Q: A phenylalanine at the very end of the target chain marks this site on a Moraxella spore coat protein U domain-containing protein. The binder is an antibody Fv.

Target: MINFLKLGSILTLFSVPFLINTANAKFNHTGVQVGKTLEGCYHNPCSIGKVKQFKILQKSPNQVMLELTILGGSREFNSRKITWNKKPHKTYVTCSKSKPSIGLEGEVDVIPLNPEFVPGMLYNSAQYYLQACHNYYGSAEDGAKRFGYNVTF

Starting antibody: VH: QVQLQQPGAELVKPGTSMKLSCKASGYSITNSIFHWVKQRPGQGLEWIGMINVRYDATKYNENFKSKATLTVDKSSSTAYMQFSSLTSEDSAVYYCVREDYDPEINQYVNEYWGQGTTLTVSS VL: DIVLTQSPASLAVSLGQRATISCRASESLRFVGQNVLHWYQQKPGQPPKLLIFRGSDLESGIPVRFSGSGSRTDFTLTINPVEADDVATYYCHQPLRPHRTFGSGTKLEIK

Predicted complex (target, then binder):
Amino acid sequence: MINFLKLGSILTLFSVPFLINTANAKFNHTGVQVGKTLEGCYHNPCSIGKVKQFKILQKSPNQVMLELTILGGSREFNSRKITWNKKPHKTYVTCSKSKPSIGLEGEVDVIPLNPEFVPGMLYNSAQYYLQACHNYYGSAEDGAKRFGYNVTF
Amino acid sequence: QVQLQQPGAELVKPGTSMKLSCKASGYSITNSIFHWVKQRPGQGLEWIGMINVRYDATKYNENFKSKATLTVDKSSSTAYMQFSSLTSEDSAVYYCVREDYDPEINQYVNEYWGQGTTLTVSS
Amino acid sequence: DIVLTQSPASLAVSLGQRATISCRASESLRFVGQNVLHWYQQKPGQPPKLLIFRGSDLESGIPVRFSGSGSRTDFTLTINPVEADDVATYYCHQPLRPHRTFGSGTKLEIK
């Protein structure tokens, strides 16, 4: 009977039919592999981030914590030229349906990711989150609807 | 060129209801959010509320929930603020403000302010 | 709701001198390393015009004699040197919460 409890607690997440549905809630980190570029374009100029390092700090059924090493930069709306910062920085992303979070060194904030309104000033953070956790490059509200977020302030 | 066109002035009597318009030109308003801001003569700026066009979702300053109703007519690209029963306290300049995310170019467009409508409620 | 307290309500500054305008927020305006605070200039009969976004970032086309500083709850707009064209009312504004709020304004005049 311990094996059926493990099927419910350890093995159930991969060996009974409805456990397949729990695996369908996985995040997709393809957009933040090394060499990928993140982009957020709230206000001219766009915020650009090239991923130099990708690291999973913690992984659980409901939550994945990422540490990204990002070389930041900027691009004017009507230009192809990227002005790169001189030094990379760490960006911390917590992929979570209930507490979608992103932060810089020493400061992590929950994004009010929802289909109705994501504040424009927070749009770069919301876009980075969706790119990192879902490989999604659309609008924050559409991403929130698509991936089932309903977080408000 | 993106513009927000508001009537320059409106003179109305107390107790009437009216609808202030904000006509957007340029590209589609489908992904737009419109805000409305009140400014009494010689006073500061007060946020009234917003409407998200795509999701037909509104949010209001509690002080304006019983006074104002925000709507959008997509076919005419016009945002509206309708007043219930006007009083002299409603005499002010009313600005509409548009902000967008453009999914075709994956860019958030800067805020655009209308020139404002001066509403005078006078007996 | 986030209350923005501006000071002073008005000031008169000689041409060529420094003007300093303060804005204090009832809650931190910091989000992911950014200060979610804007400064606007408004001249009579005109809508507000964005000067500074994110607490310290200069909007395109705004003269470098305008600068913003501060963090979290305490913010400052500095005009140095003050010129005649700077006669206006200045507002701080927070777009962090859906209920957007503004400071009460600071009227700048030439002494």

How do the two meet?

A: Every structure and outcome here comes from a computer prediction of the interface, and none is a laboratory measurement. Numbering runs sequentially along each chain, with H: for heavy, L: for light and no prefix for the target.

That terminal residue, F153, lies against L:L96 and L:R97. CDR-L1 covers the strand around D109 and the helical M121 and L122. CDR-H2 faces the acidic E116, E141 and D142, while CDR-H3 reaches C41, Y42 and Y123. Each design alters the best one so far, called the parent sequence.

Q: What happens with H:N106Q+L:R30Y+L:F31H?

A: It is predicted to bind far worse. In the parent sequence, H:N106 hydrogen-bonds to Q127 and the Y137 backbone, L:R30 forms a salt bridge with E107, and L:F31 rests against D109, V110, I111 and L122. Removing a charge and making that ring polar could both hurt, but the variant has no reliable pose to show it.

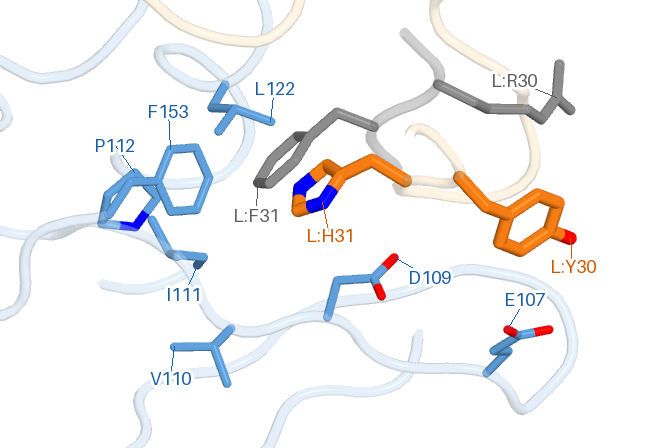
L:F31H and L:R30Y near E107, D109, I111 and L122, with old side chains gray, new ones orange and target residues blue. These views use one predicted model apiece and draw its polar contacts as dashes; the text goes by what most predictions agree on, which may be fewer bonds.

Q: And H:I105L+L:P98L?

A: This pair is predicted to bind better and becomes the parent sequence. L:L98 keeps the contact with F117 and adds a backbone-to-backbone hydrogen bond with F153, plausibly because leucine has the amide hydrogen that proline lacks. Neither residue at H:105 touches the target consistently, though the replacements are not tested separately.

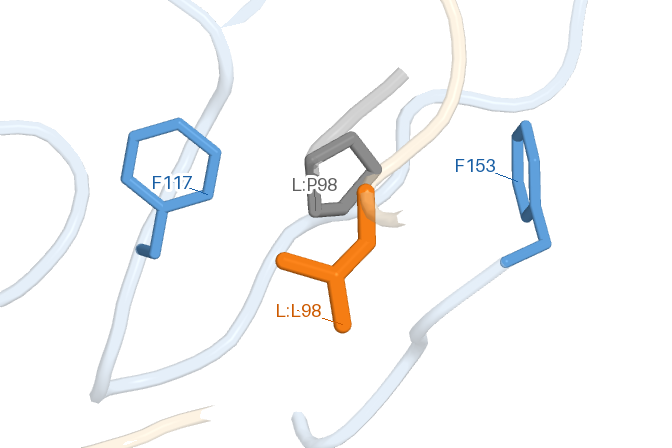
L:P98L beside F117 and F153.

Q: How does H:N52E+H:N106G+H:Y108F fare?

A: Predicted binding is much worse. H:N52 normally hydrogen-bonds to the E116 backbone, H:Y108 leans on Y42, and H:N106 has no stable contact at this stage. A glutamate might repel E116, and glycine might loosen CDR-H3, but without a dependable pose both remain guesses.

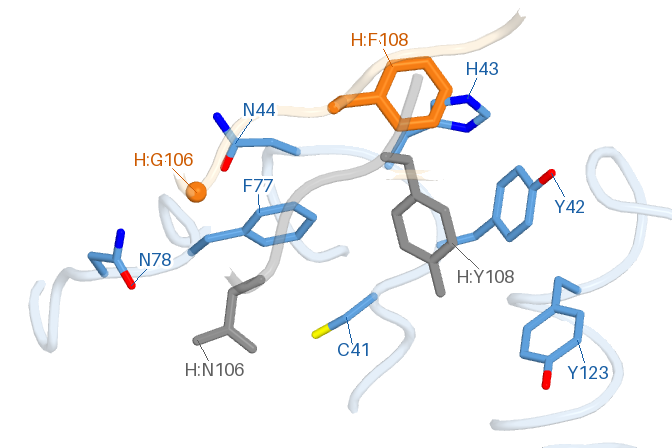
H:Y108F and H:N106G laid onto the earlier pose, near C41, Y42, F77 and Y123.

Q: What about H:Y55L+H:Y108L?

A: It is predicted to bind about as well, so the parent sequence stays. H:L55 gives up tyrosine's hydrogen bonds to S139 and D142 and lies against E116 and E141. H:L108 trades Y42 for G120 and Y123. Meanwhile H:R54 gains a hydrogen bond to S139 and a salt bridge with E141, which may offset the losses.

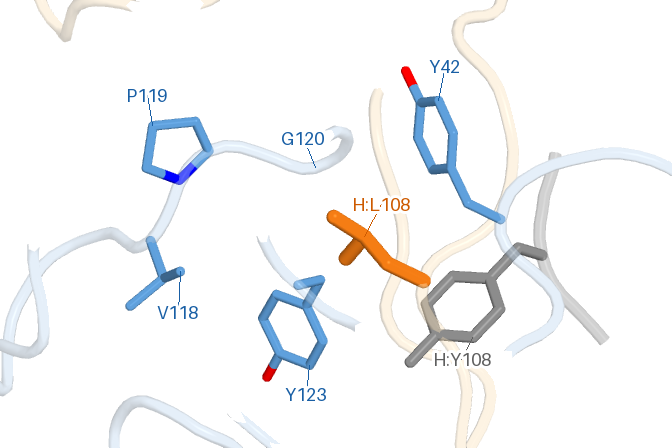
H:Y108L near Y42, G120 and Y123, with the old binder laid onto the new pose.

Q: What comes of L:F31M+L:V32T+L:R97L?

A: The design is predicted to bind far worse. L:M31 keeps D109 and L122 and reaches F153, but leaves I111 and S125. L:T32 adds a hydrogen bond to S125, while L:L97 loses arginine's contact with F153. The new bond apparently cannot make up for the disturbed packing, although no single replacement can be blamed.

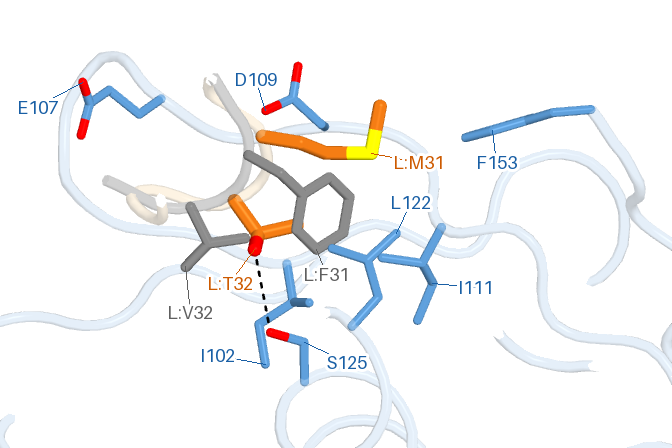
L:V32T and L:F31M among I102, D109, I111, L122 and S125.

Q: And H:L105I+L:V36T+L:R54L?

A: Worse binding is predicted. L:T36 still meets M121, L:L54 touches Y42 as well as M121, and H:105 remains without a regular partner. These contacts do not explain the decline, though threonine's hydroxyl may be a poor neighbor for a nonpolar methionine.

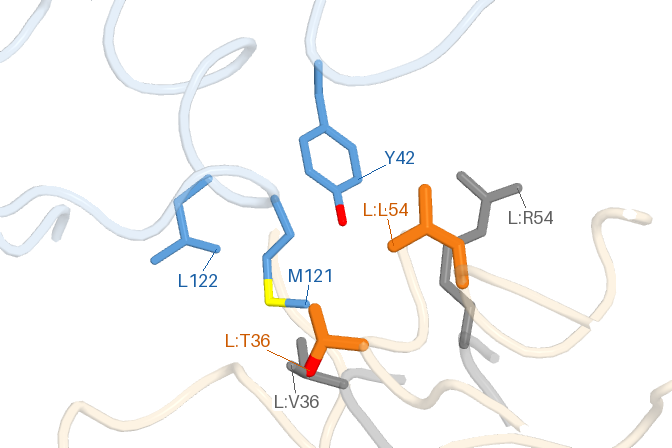
L:R54L and L:V36T with Y42, M121 and L122.

Q: What does H:I33T+H:N52Y+H:Y55W do?

A: It is predicted to bind much worse, and its placement is uncertain. In the parent sequence, H:I33 sits against F117, H:N52 bonds to the E116 backbone, and H:Y55 bonds to S139 and D142. Two bulkier side chains may crowd CDR-H2, while threonine offers F117 less hydrophobic surface.

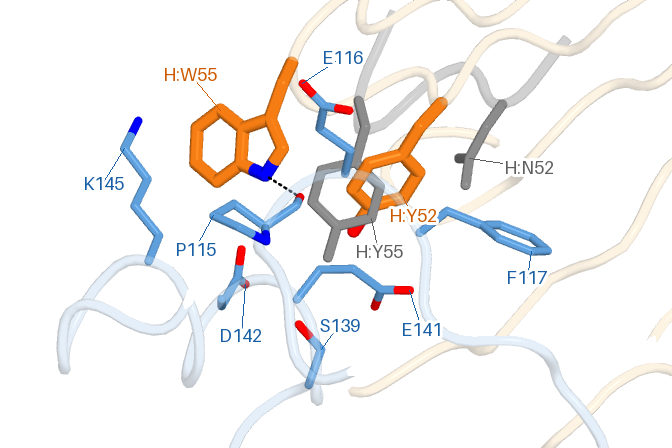
H:Y55W and H:N52Y near E116, F117, S139, E141 and D142.

Q: How about H:A57Q?

A: This one replacement is predicted to bind far worse. Glutamine touches E116 just as alanine does, so the contacts give no clear cause. The longer side chain may be hard to accommodate there.

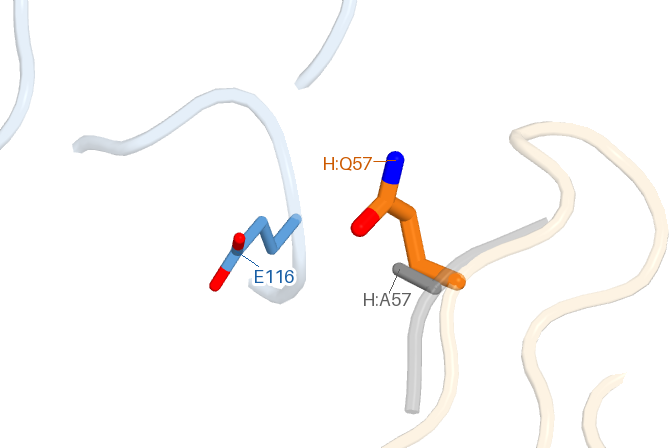
H:A57Q next to E116.

Q: What is the result for H:I33V+L:R97W?

A: The pair is predicted to bind worse. H:V33 still meets F117, and L:W97 still meets F153. With the partners unchanged, the cause is unclear, though a smaller aliphatic group or a rigid indole could fit less snugly.

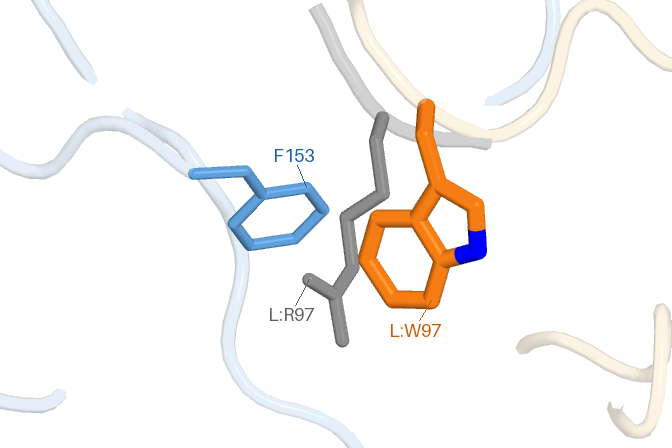
L:R97W beside F153.

Q: And L:R97W alone?

A: Predicted binding is far worse, with no trustworthy pose. Tryptophan therefore seems a poor substitute for the flexible, charged arginine against F153, despite the chance of aromatic stacking. Why the loss is milder alongside H:I33V is unexplained.

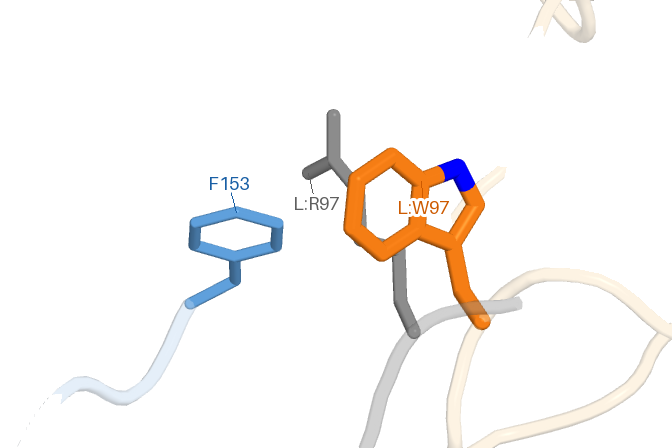
The single replacement L:R97W, shown with F153.

Q: Where does H:Y55D+H:A57G+L:L96Y lead?

A: To much worse predicted binding. H:D55 loses the contacts with S139, E141 and D142 and only grazes P115. H:G57 scarcely reaches E116, while L:Y96 keeps the contact with L122. Repulsion between aspartate and the acidic patch is a likely contributor.

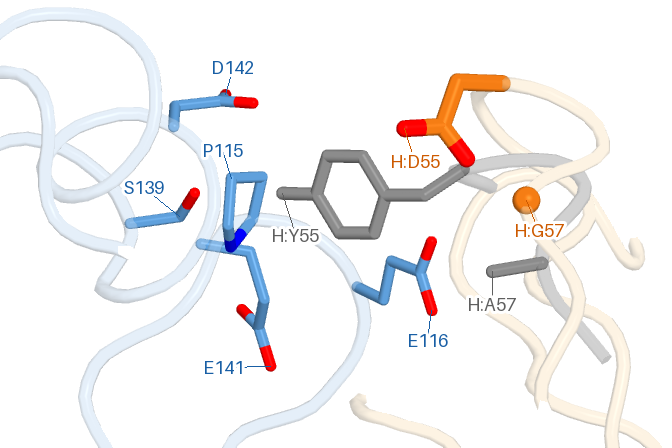
H:Y55D and H:A57G near P115, E116, E141 and D142.

Q: What about H:E99F+L:F31S?

A: This design is predicted to bind far worse and cannot be placed reliably. H:E99 only brushes Y42 in the parent sequence, whereas L:F31 spans D109, I111, L122 and S125. Serine is probably too small and polar for that surface, and a new ring at H:99 might also disturb CDR-H3.

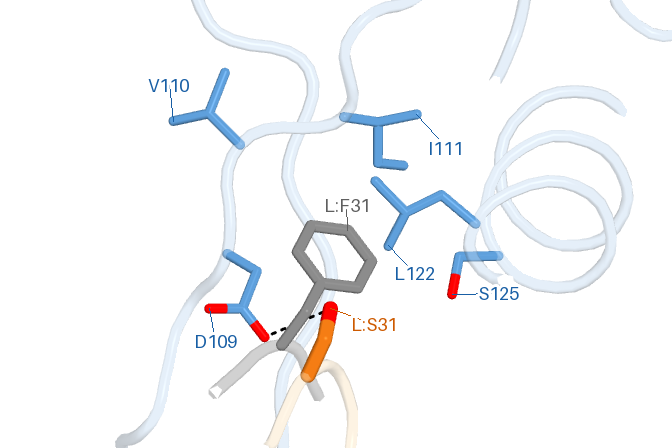
L:F31S with D109, I111, L122 and S125.

Q: How does L:H38F compare?

A: Predicted binding is essentially unchanged, and the replacement is not kept. Either ring rests on M121, suggesting that this contact does not need histidine's polarity.

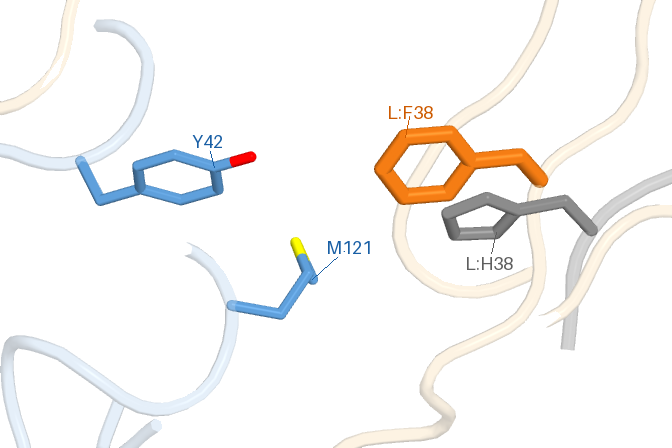
L:H38F near Y42 and M121.

Q: What happens with H:Q107N?

A: It is predicted to bind better and joins the parent sequence. Glutamine lies against F77, but asparagine, one methylene shorter, settles among C41, G120 and Y123. It hydrogen-bonds to N124 and to the backbones of C41 and G120. H:L105 now reaches C41 and F77, although H:Y108 leaves Y42 and L:H38 leaves M121. The shorter amide seems to seat the loop more closely against the target's backbone.

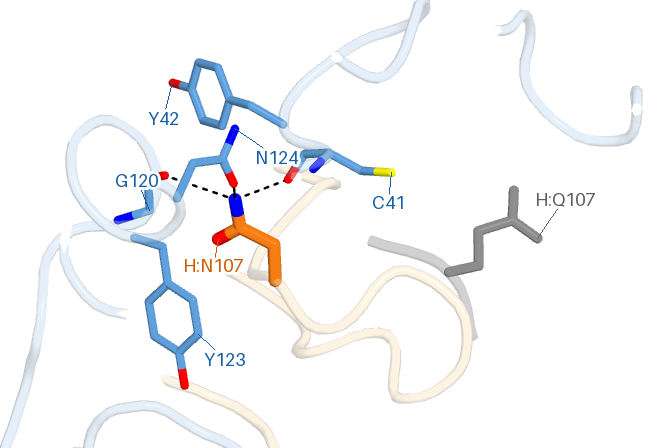
H:Q107N among C41, G120, Y123 and N124, with the old binder laid onto the new pose.

Q: And H:Y55F+H:Y101F+L:L98T?

A: Better binding is predicted, and all three carry forward. H:F55 loses the hydroxyl and its hydrogen bonds but stays against E141 and D142. H:F101 keeps Y123 and S139, and L:T98 leaves F117 while retaining the backbone bond with F153. Elsewhere, L:R30 switches its salt bridge from E107 to E105, and H:N107 loses its bond to N124. Both tyrosine hydroxyls appear dispensable, but the contacts do not reveal the source of the gain.

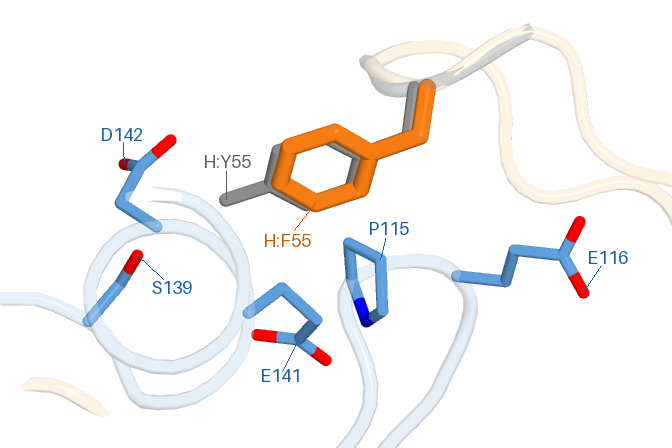
H:Y55F beside S139, E141 and D142.

Q: What does L:N35I+L:V36L do?

A: It is predicted to bind worse. L:35 hardly reaches M121 with either side chain, and L:L36 meets M121 and L122 as valine does. However, L:V32 loses L104 and L:T98 loses its bond with F153, so the extra bulk may shift the light chain.

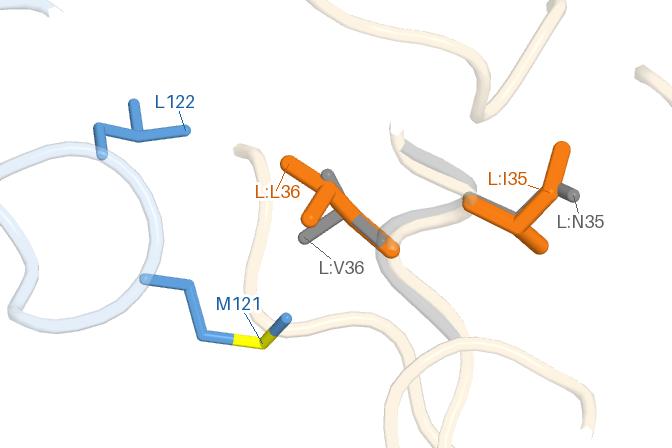
L:V36L and L:N35I near M121 and L122.

Q: How does H:L105I+H:N107Q+L:T98P fare?

A: Restoring these starting residues makes predicted binding far worse. H:I105 leaves C41 and F77 and merely skims N78. H:Q107 touches C41 and F77 but lacks asparagine's bonds to the target backbone, and L:P98 meets F153 without a hydrogen bond. This supports the joint value of the three displaced residues.

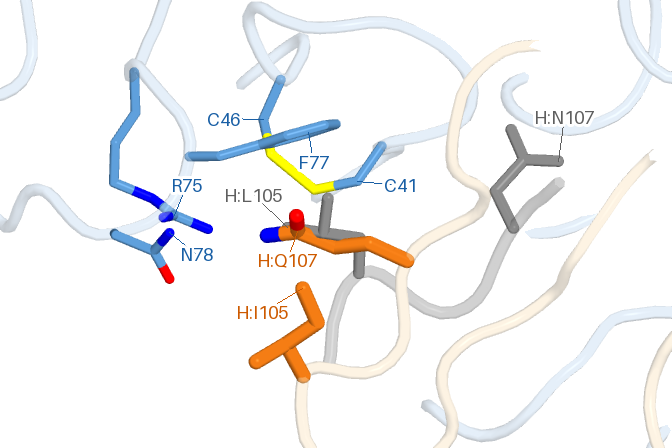
H:N107Q and H:L105I near C41, F77 and N78, with the old binder laid onto the new pose.

Q: Which design is best overall?

A: The one carrying H:Y55F+H:Y101F+H:I105L+H:Q107N+L:P98T. It is predicted to bind far better than the start, with a confidently modelled interface.

Its sequence: VH: QVQLQQPGAELVKPGTSMKLSCKASGYSITNSIFHWVKQRPGQGLEWIGMINVRFDATKYNENFKSKATLTVDKSSSTAYMQFSSLTSEDSAVYYCVREDFDPELNNYVNEYWGQGTTLTVSS VL: DIVLTQSPASLAVSLGQRATISCRASESLRFVGQNVLHWYQQKPGQPPKLLIFRGSDLESGIPVRFSGSGSRTDFTLTINPVEADDVATYYCHQPLRTHRTFGSGTKLEIK

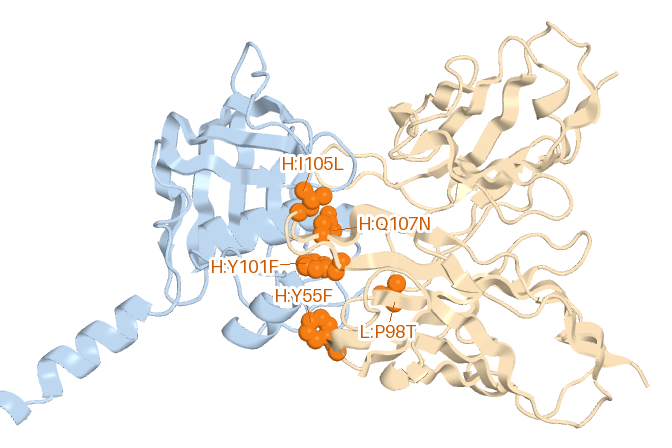
The whole final complex, with the target pale blue, the binder pale orange and side chains that differ from the start as orange spheres.

Q: What does this target want from a binder?

A: The predictions favor hydrogen bonds to its backbone. The clearest case is the short amide of H:N107 at C41 and G120, the only gain traced to a single replacement. H:N52 bonds to the E116 backbone, and either leucine or threonine at L:98 allows a backbone bond with F153 that proline does not make.

Around those bonds, the favored designs keep nonpolar side chains: L:F31 on I111 and L122, L:V36 on M121, H:I33 on F117, and H:L105 on C41 and F77. Phenylalanine suffices at H:55 and H:101. Positive charges meet the acidic residues, with H:R54 at D142, H:K59 at E116, L:R30 at E105 and L:R72 at E107.

The predictions argue most directly against glutamine in place of the small H:A57 and tryptophan in place of L:R97. Less certainly, since these come in combinations, they disfavor acidic residues at H:52 or H:55, losing the phenyl ring at L:31, and added bulk at L:35 and L:36.